Biochemist: An arginine in one loop of this target, a eukaryotic NFACT RNA-binding domain-containing protein, meets both CDR1 and CDR3 of the starting nanobody.

The target reads: MVFYFKARPEDGDYTIFMGIDKHENEELIKYGFPEDIWFHVDKMSSAHVYLRLPKGRTIEDIPEGVLEDCAQLVKANSIQGNKVNDVDVVYTPWQNLKKTASMDVGQVGFHNPRMVRTVKVEKRINDIINQLNRTKVERQPDLKGAFIILVLKLCPPPPLCFPSLLTFSLTSF

The nanobody reads: QVQLVESGGGLVQPGRSLRLSCAASGYKVGRGYSAWYRQAPGKQRELVASIDYRGDLEYADSVKGRFTISRDNGKNTVYLQMNSLKPEDTAVYYCNVDDDTYWGQGTQVTVSS

Structure prediction before any mutation:
């Protein structure tokens, strides 16, 4: 299960989502989209928050208010980060996240550290958190549908497709 | 759209100082990777100095102790303070942000008597 939020409406229709726990976070790391931007409090245990950009938009195109909403949300949902002021929140495209077999659950690295960005959150802003929480819904993400849709588009009709890819659960995504 | 404008290059005598500036627009220099590279004629472009997303600094061995990279987030500008300049520092200096994504036009630094 994943929590979904809407960023401030004055800056556009942006969806934010967050894993419920470290195990859900593992699924979101594995099955992201190219337009997803990952947010995390630096140097400490933290929630994993994602912003879904419209296709064709990049990390440069994030409105400042939406960036603030994401940074505030990840701080507020970090046990240690919520207790202290002046935390750094890092963000980078989902594709830049590196997960190796030797890493612990919830641990990530970066393929290219030079593509990572930082924004400082001086303090929690309750009005922002309350507005985000009013939009909060819990639902099952369609993680496998995105992968299956890509594979089906690239794979010609049998026999050229591997049968094991056709055993993926198709979803209504 | 991202633009980087370098300034502060010129001709100077050995042992003197220069400060290069890279004014950015469309990119917040305080949020990400910033670097200075240089390229002498007939040589490969090399990293001179960088600031990463955590604010950690890196310098080429040939410039350690003489050059300082910094940034002013209010002016959205990256600087390279170059002290004790040597003829070997003669090159075109380039500003780079976001790991090879955005480059300035370059500014010439010439160190000679």
């Amino acid at each position: 299960m994943v929590f979904y939020f809407k960023a401030r409406p004055e800056d556009g229709d942006y969806t934010i989502f967050m894993g419920i726990d470290k195990h859900e976070n593992e699924e979101l790391i594995k099955y992201g989209f190219p337009e997803d931007i990952w947010f995390h409090v630096d140097k400490m245990s933290s929630a994993h928050v994602y912003l879904r950009l419209p296709k064709g938009r990049t990390i440069e195109d994030i409105p400042e208010g939406v960036l603030e909403d994401c940074a505030q949300l990840v701080k507020a949902n970090s046990i240690q980060g919520n207790k202290v002021n002046d935390v750094d929140v890092v963000y980078t495209p989902w594709q830049n996240l590196k997960k190796t077999a030797s890493m612990d659950v919830g641990q990530v690295g970066f393929h290219n550290p030079r593509m990572v960005r930082t924004v400082k959150v001086e303090k929690r802003i309750n009005d922002i958190i309350n507005q985000l929480n009013r939009t909060k819904v819990e639902r099952q993400p369609d993680l496998k549908g995105a992968f299956i849709i890509l594979v089906l588009k690239l794979c010609p009709p049998p026999p050229l497709c591997f049968p094991s890819l056709l055993t993926f659960s198709l979803t209504s995504f | 759209q991202v633009q980087l404008v370098e300034s502060g290059g010129g001709l100077v005598q050995p042992g003197r100082s220069l400060r290069l500036s890279c004014a950015a627009s469309g990119y917040k220099v305080g949020r990400g990777y910033s670097a200075w590279y240089r390229q002498a004629p007939g040589k490969q472009r090399e990293l001179v100095a960088s600031i990463d997303y955590r604010g950690d600094l890196e310098y080429a061995d040939s410039v350690k102790g003489r050059f300082t990279i910094s940034r002013d987030n209010g002016k959205n500008t990256v600087y390279l303070q170059m002290n004790s300049l040597k003829p070997e520092d003669t090159a075109v200096y380039y500003c780079n942000v976001d790991d090879d994504t955005y480059w300035g036009q370059g500014t010439q630094v010439t160190v000679s008597s």

How do they fit together?

Structural biologist: Every structure and binding outcome here is a model's prediction, not a measurement. Numbering each chain sequentially, without an antibody scheme, that arginine is target R114, met by binder Y33 and D99. The following target strand, R117 to V119, draws contacts from all three CDRs, and target D42 and E64 each pair with a binder arginine.

Biochemist: What does Y27W/Y53W do to the nanobody?

Structural biologist: Y27 in CDR1 rests against target R117. Y53 in CDR2 contacts target V90, P113 and V116, and its backbone hydrogen-bonds to T118. Computed binding goes down sharply, with no reliable placement. One or both tryptophans may be too bulky.

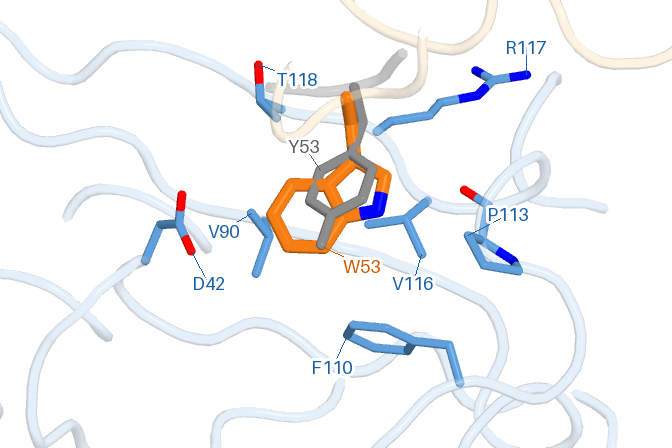
Y53W is shown near target V90, P113 and V116, with the old side chain gray, the new one orange and target residues blue. Each close-up shows one of several predicted models, with close polar atoms joined by dashes; the text counts only contacts that most of the models share.

Biochemist: And Y33F/D100E?

Structural biologist: Y33 in CDR1 lies against target R114, while D100 in CDR3 has no steady partner. This candidate outperforms the start in silico and becomes the running best. F33 stays against R114 and E100 remains unengaged. Binder E58 gains a salt bridge to R114, and Y53 loses target P113. Removing the hydroxyl may help the arginine settle, but neither edit is tested alone.

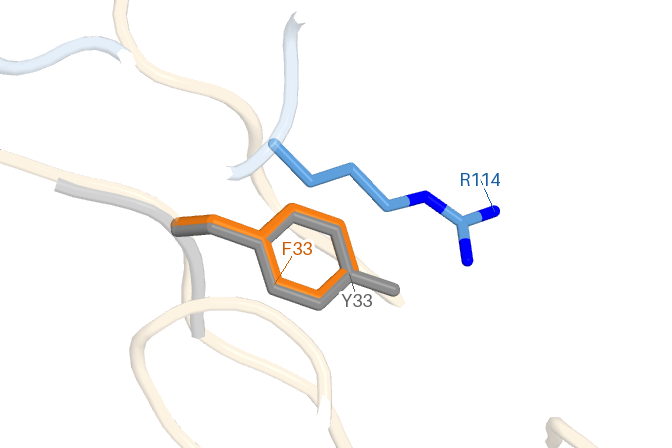
Y33F is shown beside target R114.

Biochemist: What about adding F33L/R54E?

Structural biologist: F33 contacts target R114, and R54 in CDR2 forms a salt bridge with target D42 while lying against K43, despite their like charges. Computed binding goes down steeply, and no dependable pose emerges. Glutamate probably repels D42, and leucine lacks a flat face for the arginine.

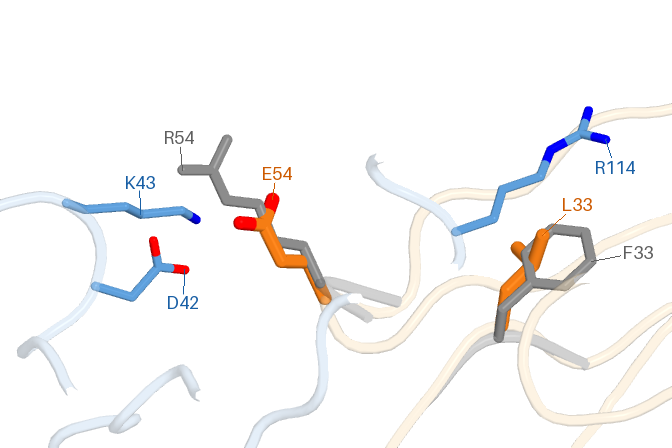
F33L/R54E is laid onto the earlier pose near target D42, K43 and R114.

Biochemist: How does K28H/Y53W fare?

Structural biologist: K28 in CDR1 only grazes target E64, and Y53 contacts target V90 and V116 through T118. The candidate underperforms badly in silico. H28 hydrogen-bonds to E64, while W53 meets target D42, V90, V116 and T118 and bonds to the P113 backbone. But the pose shifts and binder R54 leaves target K43, so accommodating the larger ring may cost more than the new contacts return.

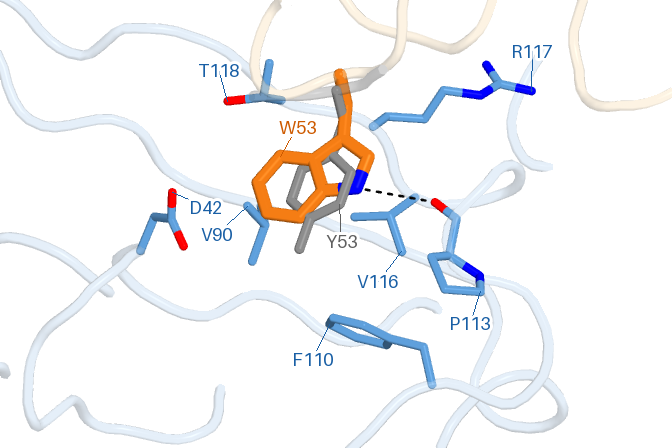
Y53W appears among target D42, V90, P113, V116 and T118.

Biochemist: What happens with R54K/D99Q?

Structural biologist: R54 pairs with target D42. D99 in CDR3 pairs with target R114 and hydrogen-bonds to N112. Computed binding goes far down, leaving the placement uncertain. Lysine keeps the charge but lacks arginine's forked hydrogen-bonding group, and glutamine drops a charge; either could matter.

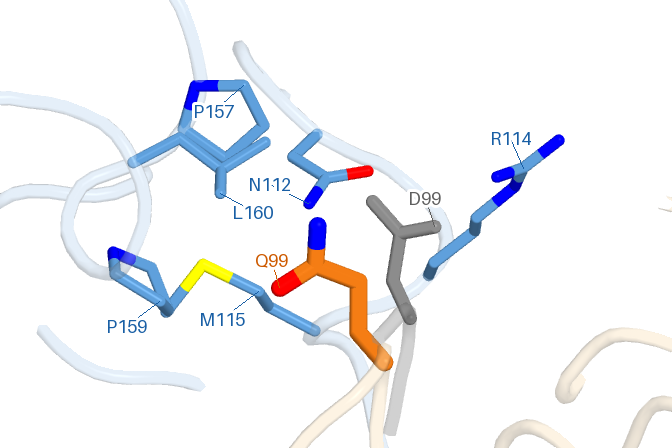
D99Q is drawn with target N112, R114 and M115.

Biochemist: And R31H/F33D?

Structural biologist: R31 in CDR1 forms a salt bridge with target E64 and a backbone hydrogen bond with T118, while F33 lies on target R114. The pair greatly underperforms in silico, without a trustworthy pose. Aspartate might seem a natural partner for arginine, but the ring's broad surface may matter more.

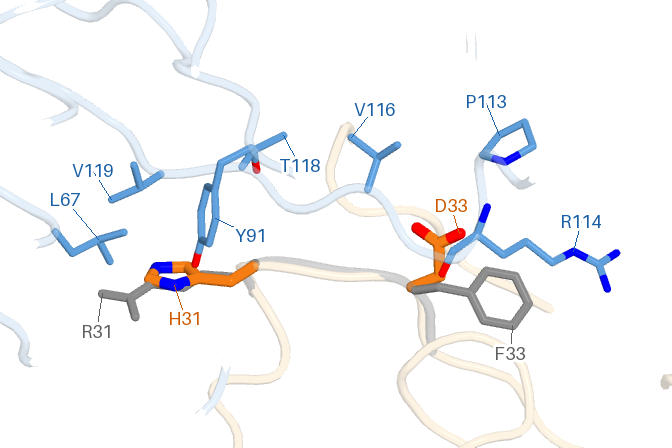
R31H/F33D is overlaid on the earlier pose near target Y91, R114 and T118.

Biochemist: What does Y27D/F33M give?

Structural biologist: These rings rest on target R117 and R114, respectively. Computed binding goes down heavily, and the nanobody finds no convincing position. Aromatic faces suit arginine's flat, positive end, and the candidate probably suffers from removing two of them.

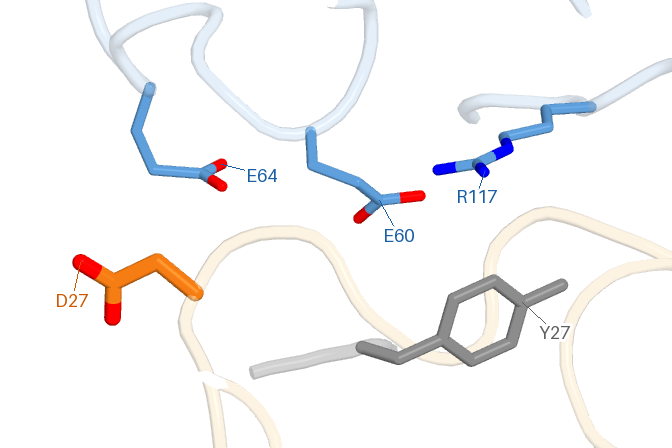
Y27D is placed on the earlier pose near target E60, E64 and R117.

Biochemist: And Y27R/F33D at the same positions?

Structural biologist: The same contacts with target R117 and R114 are at stake. This candidate underperforms by a wide margin in silico, with no settled pose. Both charges at binder position 27 now accompany losses, which suggests the missing rings matter, though position 33 changes each time too.

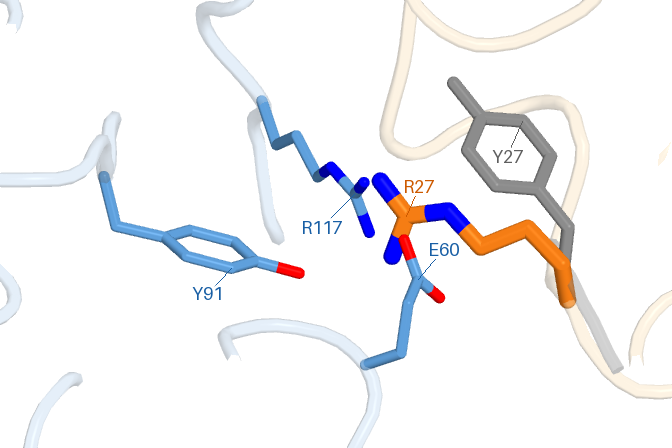
Y27R is superimposed on the earlier pose near target E60, Y91 and R117.

Biochemist: What comes of Y27A/R54A?

Structural biologist: Y27 touches target R117, and R54 reaches target D42 and K43. Computed binding goes down a long way. Neither alanine keeps a steady contact, presumably because a methyl group cannot span the gap.

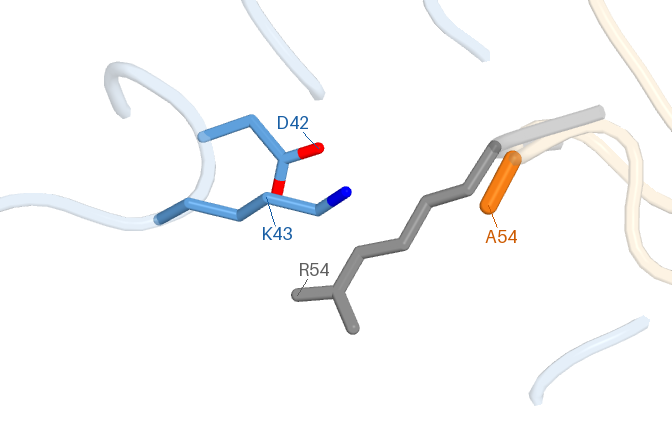
R54A is shown with target D42 and K43.

Biochemist: How about F33I/R54G?

Structural biologist: F33 sits against target R114, and R54 bridges to target D42. In silico the candidate underperforms severely and cannot be placed with confidence. Glycine cannot supply the salt bridge, and branched isoleucine is probably a poor substitute for a ring.

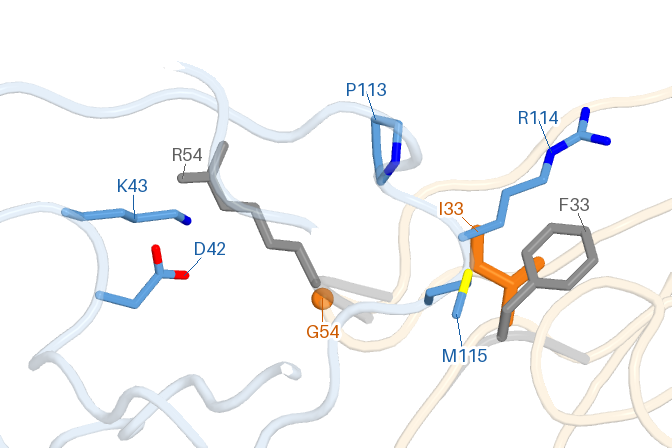
F33I/R54G is laid over the earlier pose near target D42, K43 and R114.

Biochemist: And R31Y/Y53V?

Structural biologist: R31 engages target E64 and T118, while Y53 covers target V90, V116 and R117 and bonds to T118. Computed binding goes down sharply, with no reliable pose. Valine may be too short for that largely hydrophobic patch, and tyrosine gives up the charge pairing with E64.

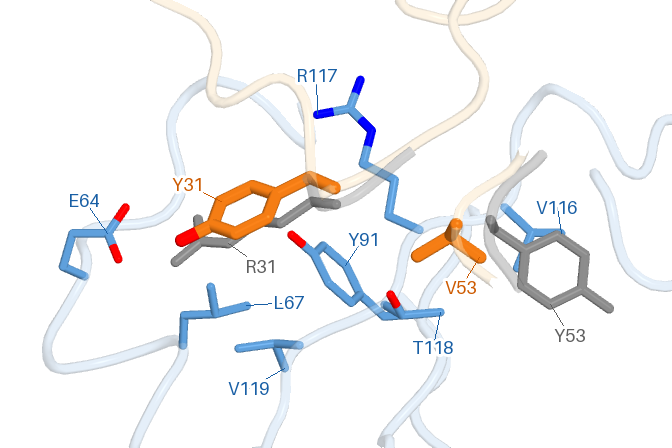
R31Y/Y53V is set on the earlier pose near target E64, V116 and T118.

Biochemist: What follows from K28R/R31H?

Structural biologist: K28 just brushes target E64, whose salt bridge comes from binder R31, also a partner of target T118. Computed binding goes up, and both edits join the running best. R28 takes over the E64 bridge, bonds to the backbone of target I62 and lies against L67. H31 keeps the T118 contacts, hydrogen-bonds to target Y91 and touches V119. Binder V2 and Y102 also reach target E60. The edits seem to divide the work, with arginine handling the acid and histidine fitting the strand. R31H's presence here also suggests that F33D drove their earlier joint loss.

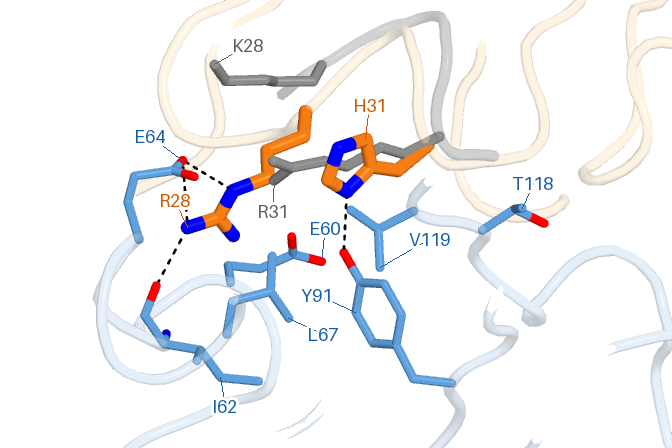
K28R/R31H is shown among target I62, E64, L67, Y91, T118 and V119.

Biochemist: From there, what does Y53E/D98E do?

Structural biologist: Y53 covers the patch around target V90 and V116. D98 in CDR3 bridges to target R117 and touches M115, but sits near the like-charged E60. The candidate strongly underperforms in silico, its pose unresolved. Burying a charge against valines is probably costly, and E98 retains the acid.

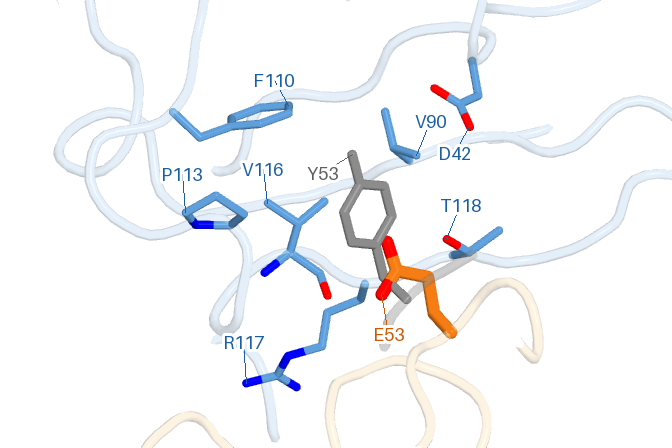
Y53E is overlaid on the earlier pose near target V90, P113 and V116.

Biochemist: And Y27G/E58L?

Structural biologist: Y27 now rests on target E60 and R117, and E58 in CDR2 pairs with target R114. Computed binding goes far down. G27 hardly reaches E60 and L58 has no steady partner, although binder H31 picks up R117. Losing the ring is a plausible cause, but the lost salt bridge may contribute.

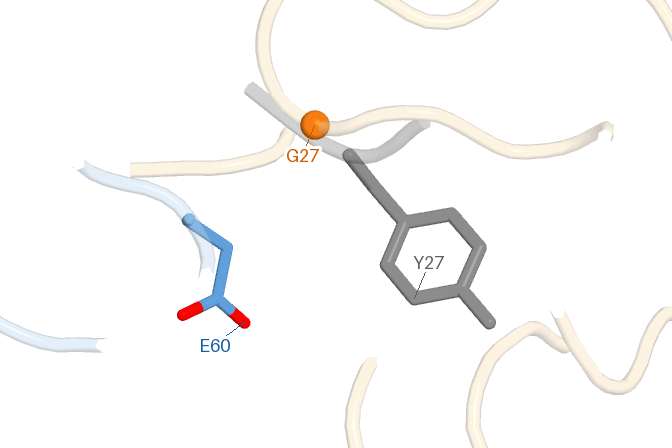
Y27G is shown near target E60, with the old binder laid onto the new pose.

Biochemist: What about R28K/F33Y?

Structural biologist: R28 engages target I62, E64 and L67, and F33 meets target R114. Restoring both starting residues greatly underperforms the running best in silico. K28 merely skims E64, whereas Y33 still lies on R114. That points toward the lysine, especially with binder R31 no longer there to pair with E64, though the hydroxyl could also count.

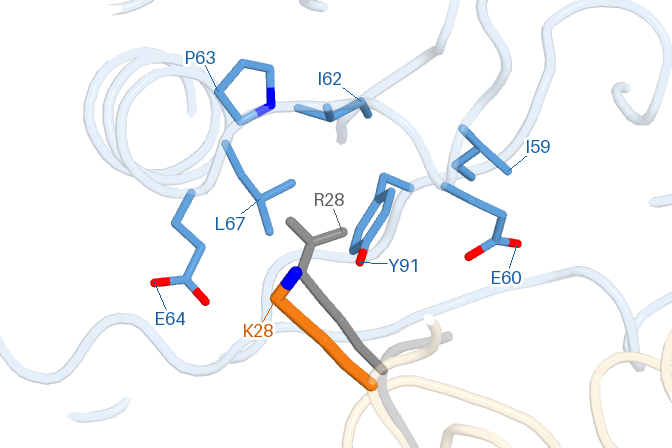
R28K is drawn with target I62, E64 and L67.

Biochemist: How does D98N/D99G turn out?

Structural biologist: D98 pairs with target R117 close to E60, and D99 holds target N112 and R114. Computed binding goes up, making this the running best. N98 keeps target M115 and hydrogen-bonds to R117, while G99 bonds backbone to backbone with R114. That arginine gains a hydrogen bond from binder framework Y37 and loses its bridge to binder E58. Relief of repulsion from E60 and a closer backbone fit may outweigh the lost salt bridges, but the edits' shares are unknown.

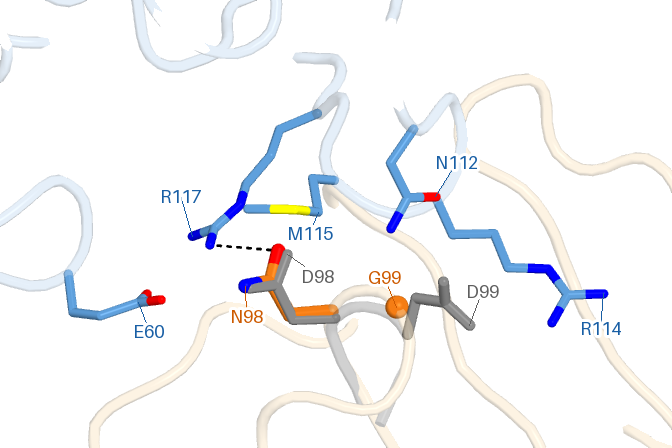
D98N/D99G appears with target E60, N112, R114, M115 and R117.

Biochemist: What does Y27Q/F33E do?

Structural biologist: Y27 and F33 still rest on target R117 and R114. The candidate underperforms heavily in silico and has no dependable pose. Flexible polar side chains apparently cannot replace both rings.

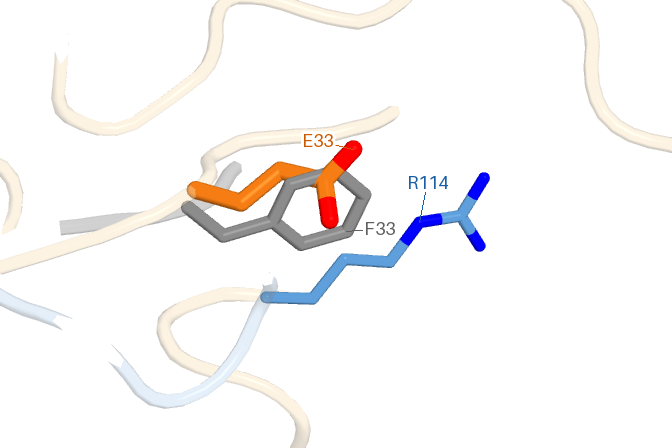
F33E is laid onto the earlier pose beside target R114.

Biochemist: And G30V/G99V?

Structural biologist: G30 in CDR1 lightly touches target T118, and G99 bonds to the backbone of target R114. Computed binding goes down steeply, with no credible placement. Valine may crowd these close approaches or resist backbone angles that glycine allows.

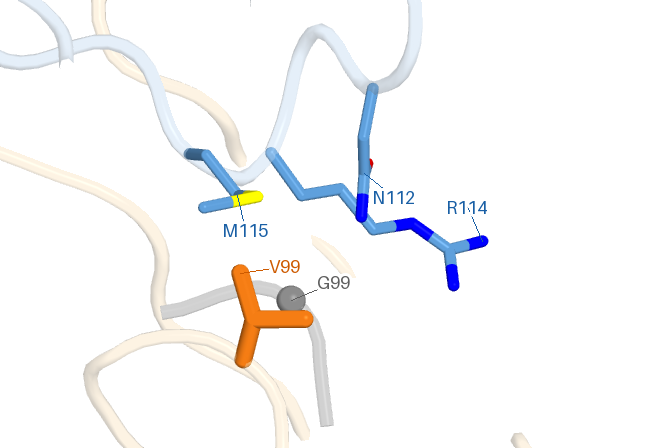
G99V is shown near target N112, R114 and M115.

Biochemist: Which design is best overall?

Structural biologist: The one carrying K28R/R31H/Y33F/D98N/D99G/D100E. It far outperforms the start in silico, and its interface is predicted with confidence.

Its sequence is: QVQLVESGGGLVQPGRSLRLSCAASGYRVGHGFSAWYRQAPGKQRELVASIDYRGDLEYADSVKGRFTISRDNGKNTVYLQMNSLKPEDTAVYYCNVNGETYWGQGTQVTVSS

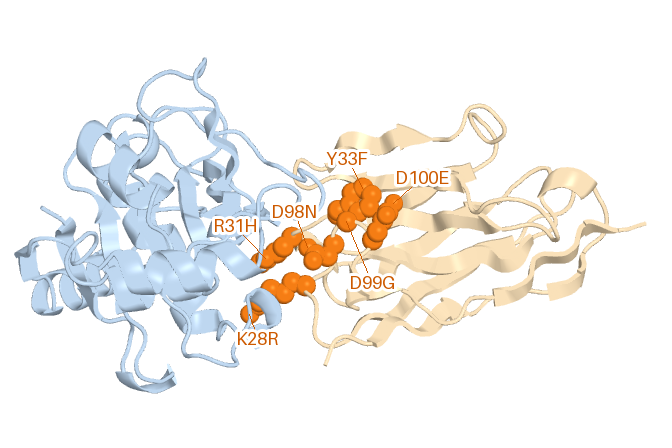
The final complex shows the target in pale blue, the binder in pale orange and side chains that differ from the start as orange spheres.

Biochemist: So what does this target want from a binder?

Structural biologist: The predictions favor aromatic rings at binder positions 27 and 33 against target R117 and R114, and tyrosine at 53 over target V90, P113 and V116. They favor arginines at 28 and 54 for target E64 and D42, histidine at 31 beside target Y91 and T118, neutral asparagine at 98, and glycine at 99 against the target backbone. Because the edits come in pairs, each preference is an inference. The predictions argue against replacing those rings with charged or aliphatic side chains, enlarging 53 to tryptophan, trading those binder arginines for lysine, or putting valines in place of the glycines at 30 and 99.